A nanobody against an archaeal Roadblock/LAMTOR2 domain

An aspartate on the face of a helix lay at the centre of this site, beside a loop rich in glycine and glutamate. The target was a Roadblock/LAMTOR2 domain-containing protein from a Nitrososphaerota archaeon, and the binder was a nanobody. All structures here were modelled, and every verdict on binding is a prediction drawn from them rather than a measurement.

Target sequence: MLFVNVVPENKDEFEILCDKVFKIDDKIRSCRVINNKGKLEAGGMREGLKALEDSKKDEMLFMELSLRVRMRHEFDEEFGAVEFSLSYRGKIIVVSFPMKDERVLLVTTERQVDLGKVPFEILKLLK

Starting nanobody: EVQLVESGGGLVQAGGSLRLSCVASGITIRFRRMAWYRQPPGNERDWVATIAAVSIKYADSVKGRFTVSRDNAKNTLYLQMNSLEPEDTATYYCWDNLRQIWGQGTLVTVSS

Structure prediction before any mutation:
Amino acid sequence: MLFVNVVPENKDEFEILCDKVFKIDDKIRSCRVINNKGKLEAGGMREGLKALEDSKKDEMLFMELSLRVRMRHEFDEEFGAVEFSLSYRGKIIVVSFPMKDERVLLVTTERQVDLGKVPFEILKLLK
Amino acid sequence: EVQLVESGGGLVQAGGSLRLSCVASGITIRFRRMAWYRQPPGNERDWVATIAAVSIKYADSVKGRFTVSRDNAKNTLYLQMNSLEPEDTATYYCWDNLRQIWGQGTLVTVSS
């Protein structure tokens, strides 16, 4: 009996999300879904690009972003929920989007991306 | 454990066609961002094509000649290669983006 007990995984939906994010702009370098334990669940780098950081630094980045998402809930009553956070860095832009179940959508872009447009287009995909 | 196994390579004359297969185990390939790369003799691996959840992209050198597809029931990725040229001679590799796993490759030789 073929495929008995096959259960769809949440990763399917996250891979669809990441692919849609990549389609928004060619300056998007990576799109990744990170769980509350800092582990990569979906996505990756755009083909032909090398990550600027090594894998240990990826783990540190993922954990830092997960912590920041949790701490920013502190002011949700006063300021409303965080929809995204952005770090404008010397080589790339890092944008993080809180998701359900303490997940984070982590997007990196070239510095020249349209900052007035691209993060908001990504927000529309998260709705 | 994720494993990718390519097959379908061989010797073909210029202008001919081949279909490569990549059978995956340990993952379900549906919606997964996967790619074909190729390594010409004595050269680095070059990106050929990507298939993702809703998009497909090709390197300029193969557009119109190569088609990537997948059969979810067989958990298999395909690369249909038409109008082959000697410059397409390479070992072709299947790639899973999430796990960053390569297959072992299948050799394609295009004779003039």

Numbering runs sequentially along each chain and follows no antibody scheme. The aspartate, target D19, initially formed a salt bridge with binder R33 and hydrogen bonds with binder residues 53 to 55 in CDR2. The binder's CDR1 also met target D12 and I16, while its CDR3 lay along the target loop from L40 to M45. Each mutant was made from, and compared with, the incumbent, the best design up to that point.

1. One would have expected the L98I mutant to bind far more weakly than the incumbent. In the binder's CDR3, leucine had rested against target L40, E41 and A42. Isoleucine, which branches closer to the backbone, lost E41 and gained nothing, perhaps fitting the loop less well in this setting.

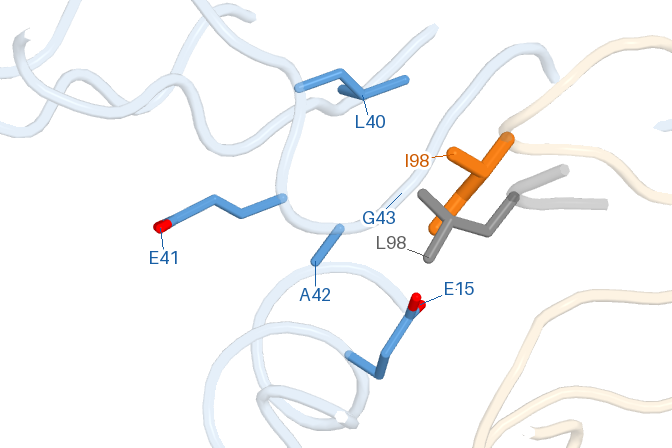
Binder swap L98I beside target L40, E41 and A42, with the old side chain gray, the new one orange and target residues blue. Throughout, dashed lines are the polar contacts of just the one model drawn; only those that persist from model to model count as bonds in the text.

2. R33T, K57L and L98M together were expected to lower affinity sharply. The mutant could not be placed reliably on the target. Replacing binder K57 removed a positive charge near target R46, but threonine could not reproduce R33's salt bridges to target D19 and E47. That loss was a plausible cause, though no swap was isolated.

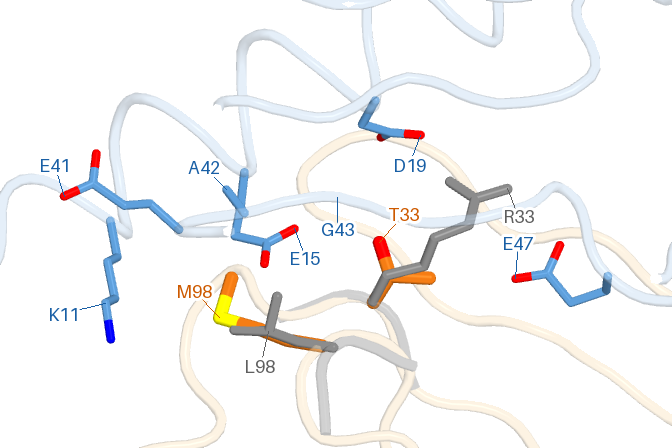
L98M and R33T, laid onto the incumbent's pose, near target D19, A42 and E47.

3. The combination of R33M, A52G and S55D greatly impaired predicted binding. No trustworthy arrangement emerged. Methionine removed the charge at binder position 33, glycine removed a methyl group touching target D19, and aspartate put a negative charge where serine had hydrogen-bonded to D19. Any of these might have contributed.

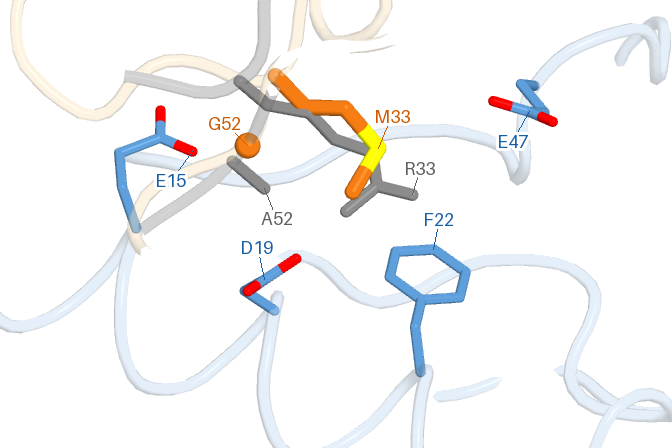
R33M and A52G near target D19, F22 and E47.

4. The L98Y mutant brought neither gain nor loss in predicted binding, and the incumbent stayed. Tyrosine kept target L40 and A42, lost E41 and hydrogen-bonded to the L40 backbone. Elsewhere, binder R32 paired with target E15 and binder A53 touched D19, but R33 came near the like charge of target R46. These changes may have cancelled out.

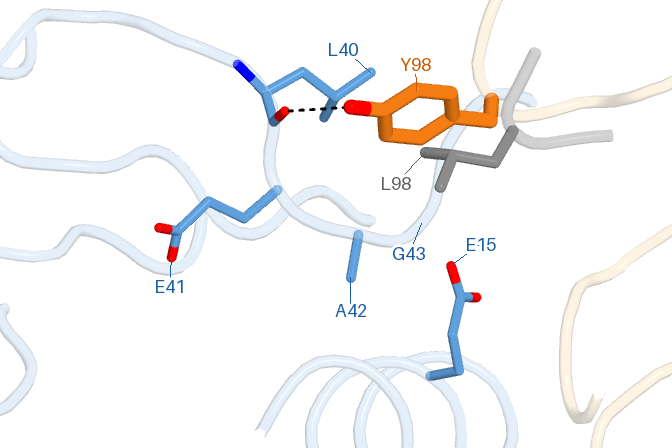
L98Y beside target L40, E41 and A42.

5. With R30G, A53L and L98I, the modelled complex seemed far more loosely bound. Its geometry was uncertain. Glycine could not keep binder R30's salt bridge to target D12, and leucine added bulk where A53 had met target I16. Since L98I had already fared badly alone, the cost of the other swaps was unknown.

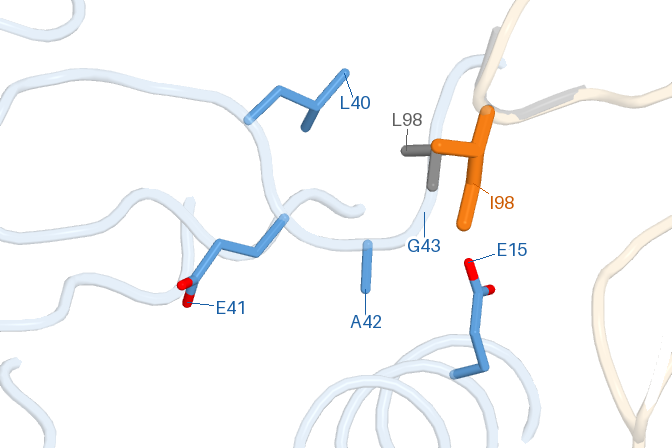
L98I, laid onto the incumbent's pose, beside target L40, E41 and A42.

6. In the calculations, R99N appeared neutral, and it was not kept. Neither arginine nor asparagine at this CDR3 position held a lasting contact with the target, which probably explains why the charge was dispensable.

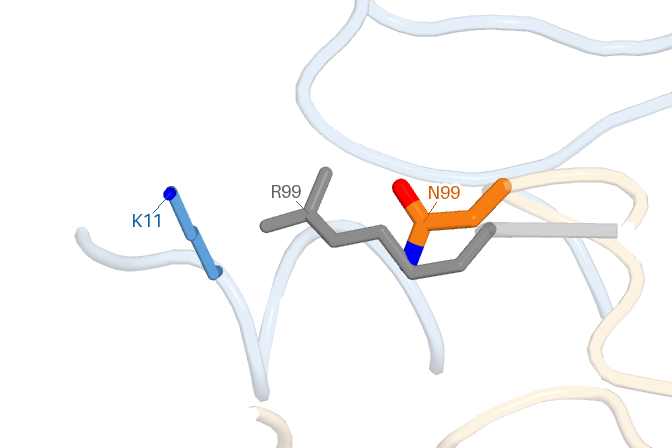
R99N with target K11.

7. One would have expected the mutant bearing S55Y, N97Y and L98Y to bind much less tightly. It found no dependable pose. Binder S55 had hydrogen-bonded to target D19, and N97 to the backbone of target M45. L98Y alone had been tolerated, so suspicion fell on the other rings or on their combination.

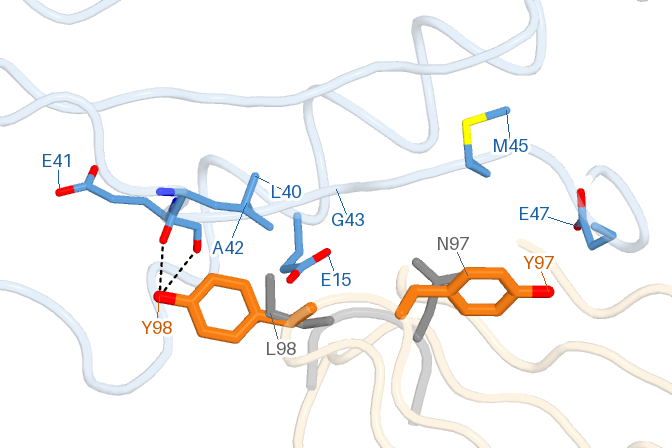
L98Y and N97Y along the target loop from L40 to E47.

8. A52L in the binder's CDR2 was expected to reduce affinity severely. Alanine had sat against target D19, and with leucine the binder no longer docked convincingly. This lone swap suggested that there was little room for a larger, greasy side chain beside the carboxylate and its hydrogen bonds.

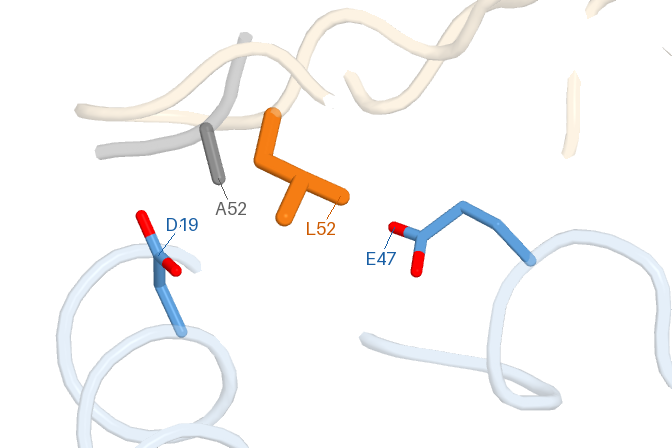
A52L near target D19 and E47.

9. Taken together, T50L, A52V and L98V did great harm to predicted binding. The models gave no reliable placement. The original residues had touched target E47, D19 and the L40 to A42 stretch, respectively. Valine may have crowded D19, as leucine seemed to, but the swaps could not be separated.

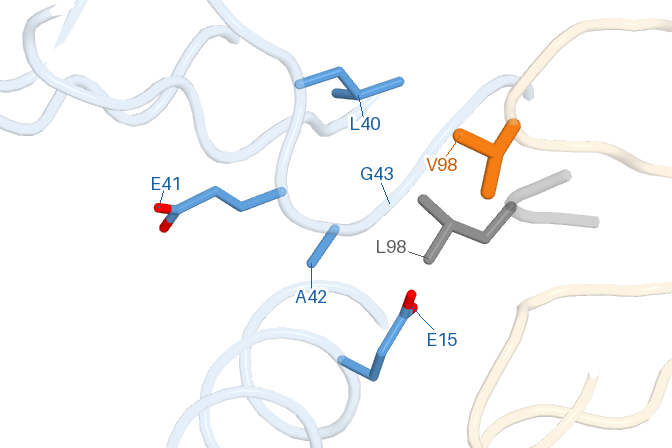
L98V beside target L40, E41 and A42.

10. The mutant with F31I, A52G and L98R was dropped, as it was predicted to bind less well. Binder I31 kept target D12 but traded I16 for E15, and G52 only grazed D19. R98 kept the loop contacts and hydrogen-bonded to the E41 backbone, yet approached the positive target K11. Thinner packing and repulsion may have outweighed that bond and a new one from binder N97 to the target G44 backbone.

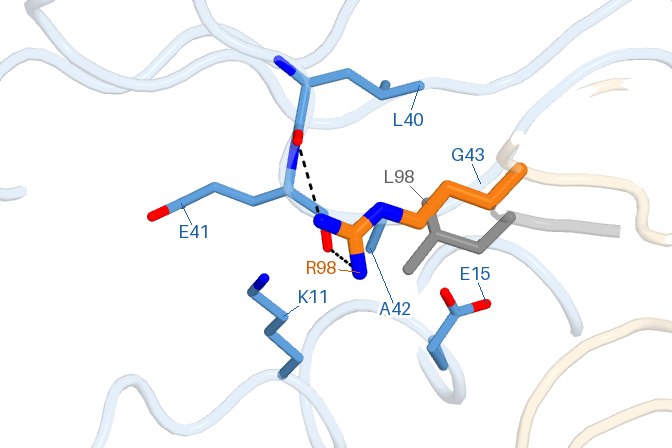
L98R near target K11, L40, E41 and A42.

11. With R33N, A53G and L98W, the predicted association seemed much looser. No pose could be trusted. Asparagine lacked the reach and charge of binder R33, glycine gave up A53's methyl group beside target I16, and tryptophan brought a large ring to the target loop. Their separate effects remained unknown.

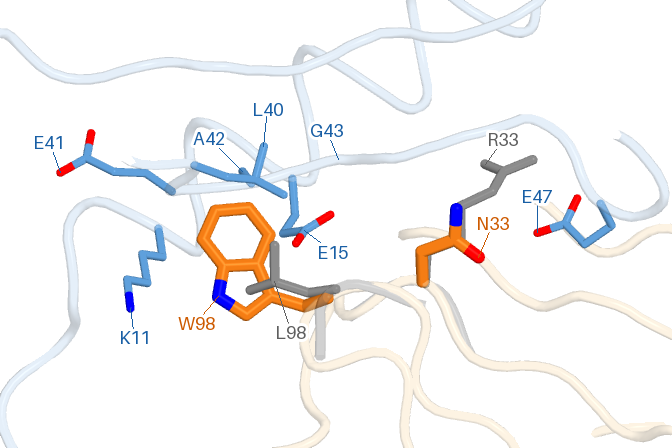
L98W and R33N, laid onto the incumbent's pose, near target L40, E41 and E47.

12. In the models, N97Y appeared to boost binding, and this mutant became the incumbent. Asparagine had touched target G44 and hydrogen-bonded to the M45 backbone. Tyrosine lay against M45 instead, while binder R33 took up a bond to that backbone. The ring probably added useful packing without leaving the backbone unpartnered.

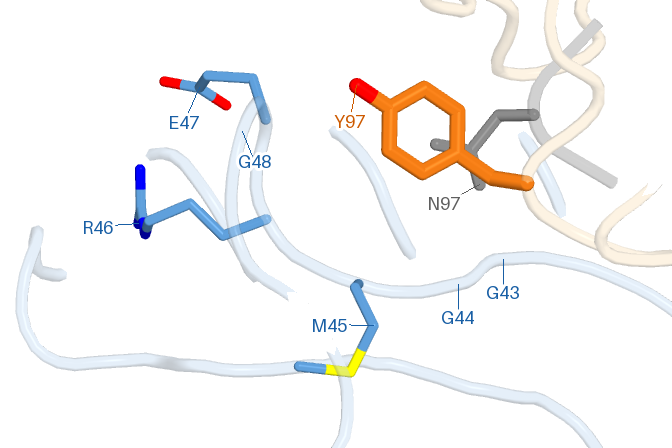
N97Y beside target G44, M45 and R46.

13. One would have expected F31N, A52H and S55W to leave the binder far weaker than the new incumbent. Its position on the target became indeterminate. Asparagine replaced the ring that had covered target D12 and I16, and bulky rings replaced small residues beside D19. Crowding there was a reasonable but unisolated explanation.

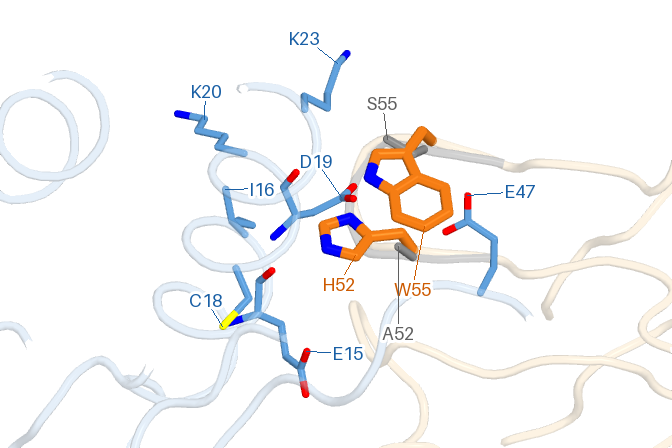
S55W and A52H, laid onto the incumbent's pose, near target I16, D19 and K20.

14. F31L, R33F and T50R were together expected to cut affinity steeply. The complex could not be modelled with confidence. Phenylalanine at binder position 33 could supply neither the salt bridges to target D19 and E47 nor the bond to the M45 backbone. An arginine at position 50, where threonine had touched E47, did not rescue the mutant.

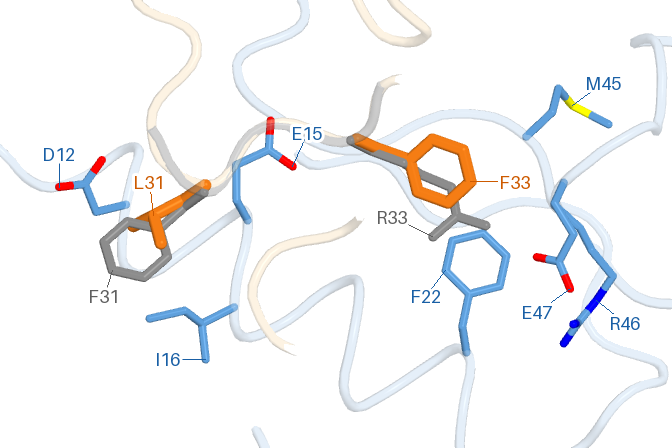
R33F and F31L, laid onto the incumbent's pose, near target I16, F22 and E47.

15. L98I, now made alongside Y97, improved predicted binding and was carried forward. This time isoleucine kept target L40, E41 and A42. Binder R33 gained contact with target G43 but lost its salt bridge to D19, and Y97 lost its packing with M45, so the contacts did not readily explain the gain. The contrast with the first mutant suggested that position 98 depended on its neighbour.

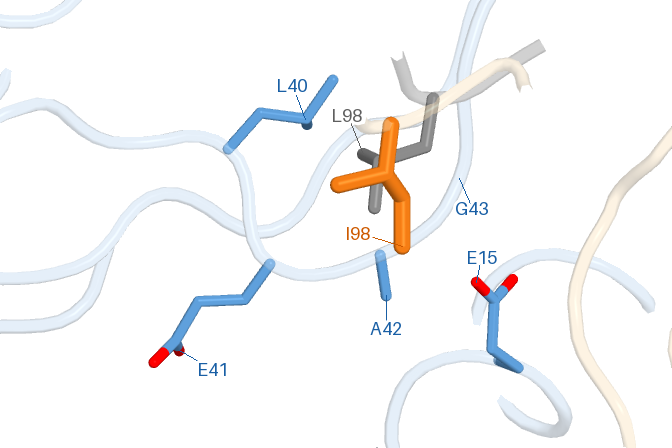
L98I beside target L40, E41, A42 and G43.

16. The F31L mutant offered no predicted gain or loss and was set aside. Leucine touched target D12 and I16 just as phenylalanine had, implying that this CDR1 position did not need an aromatic ring.

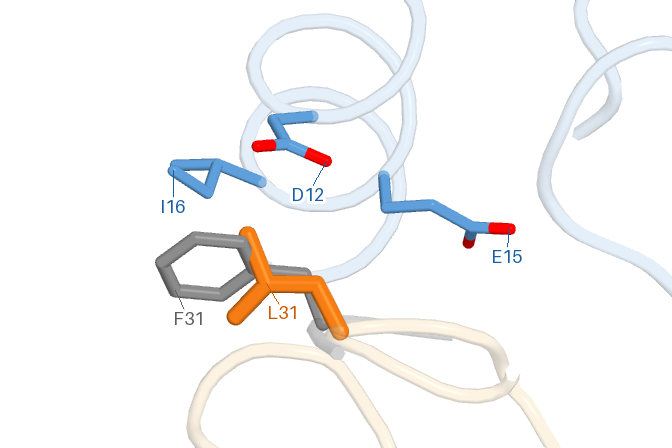
F31L beside target D12 and I16.

17. With F31K, V54I and R99L, the modelled complex seemed more tightly bound, and all three swaps were kept. Binder K31 still lay against target D12 and I16; its charge may have suited the acidic helix, although no salt bridge appeared. I54 kept the backbone hydrogen bond to D19 and reached target K20. L99 made no stable contact, while Y97 regained target M45. No single swap could be credited.

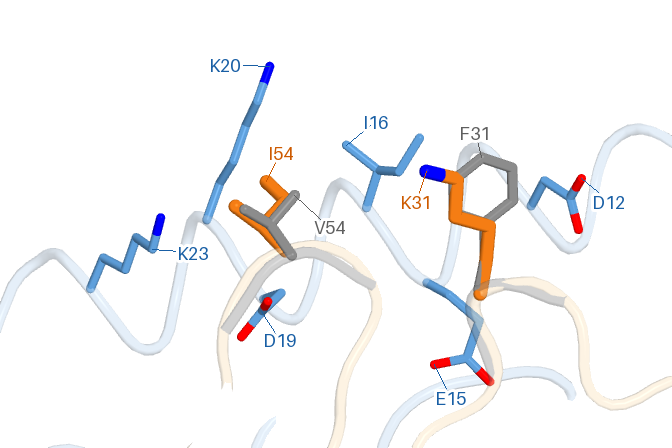
F31K and V54I near target D12, I16, D19 and K20.

This last mutant was the best overall. It carried F31K, V54I, N97Y, L98I and R99L, had a confidently modelled interface, and was predicted to bind far better than the starting nanobody.

Final nanobody: EVQLVESGGGLVQAGGSLRLSCVASGITIRKRRMAWYRQPPGNERDWVATIAAISIKYADSVKGRFTVSRDNAKNTLYLQMNSLEPEDTATYYCWDYILQIWGQGTLVTVSS

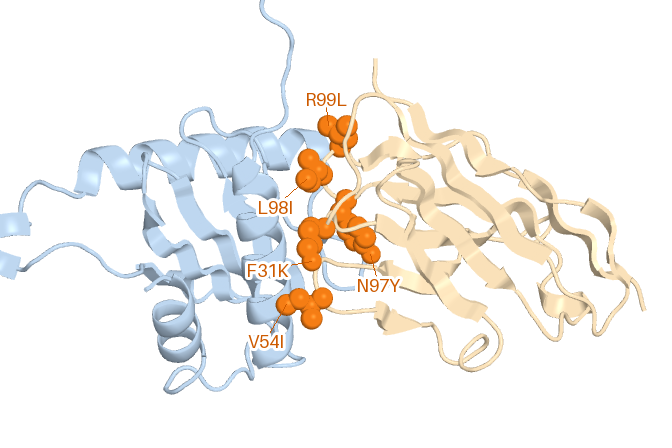
The final complex, with the target pale blue, the binder pale orange and the side chains that differ from the start as orange spheres.

The predictions favored a close-fitting CDR2 around target D19, with a small alanine at binder position 52 and hydrogen bonds from the backbone at 54 and 55 and from the S55 side chain. They also favored arginine at 33, which finally paired with target E47, touched F22 and G43, and bonded to the M45 backbone. Every mutant lacking R33 or S55 fared badly, though always with other swaps present. Binder W47, T50 and K57 also lay against E47.

Along the target helix, the favored design kept R30 paired with D12, A53 against E15 and I16, and I54 against K20. Position 31 accepted phenylalanine, leucine or lysine to cover D12 and I16. Along the target loop, the models preferred tyrosine at 97, over G44 and M45, with isoleucine at 98 against L40 to A42. Position 99 showed no need for a charge. The predictions argued against bulk at 52, against isoleucine at 98 while 97 was still asparagine and, more tentatively, against acid beside target D19 or positive charge near target K11.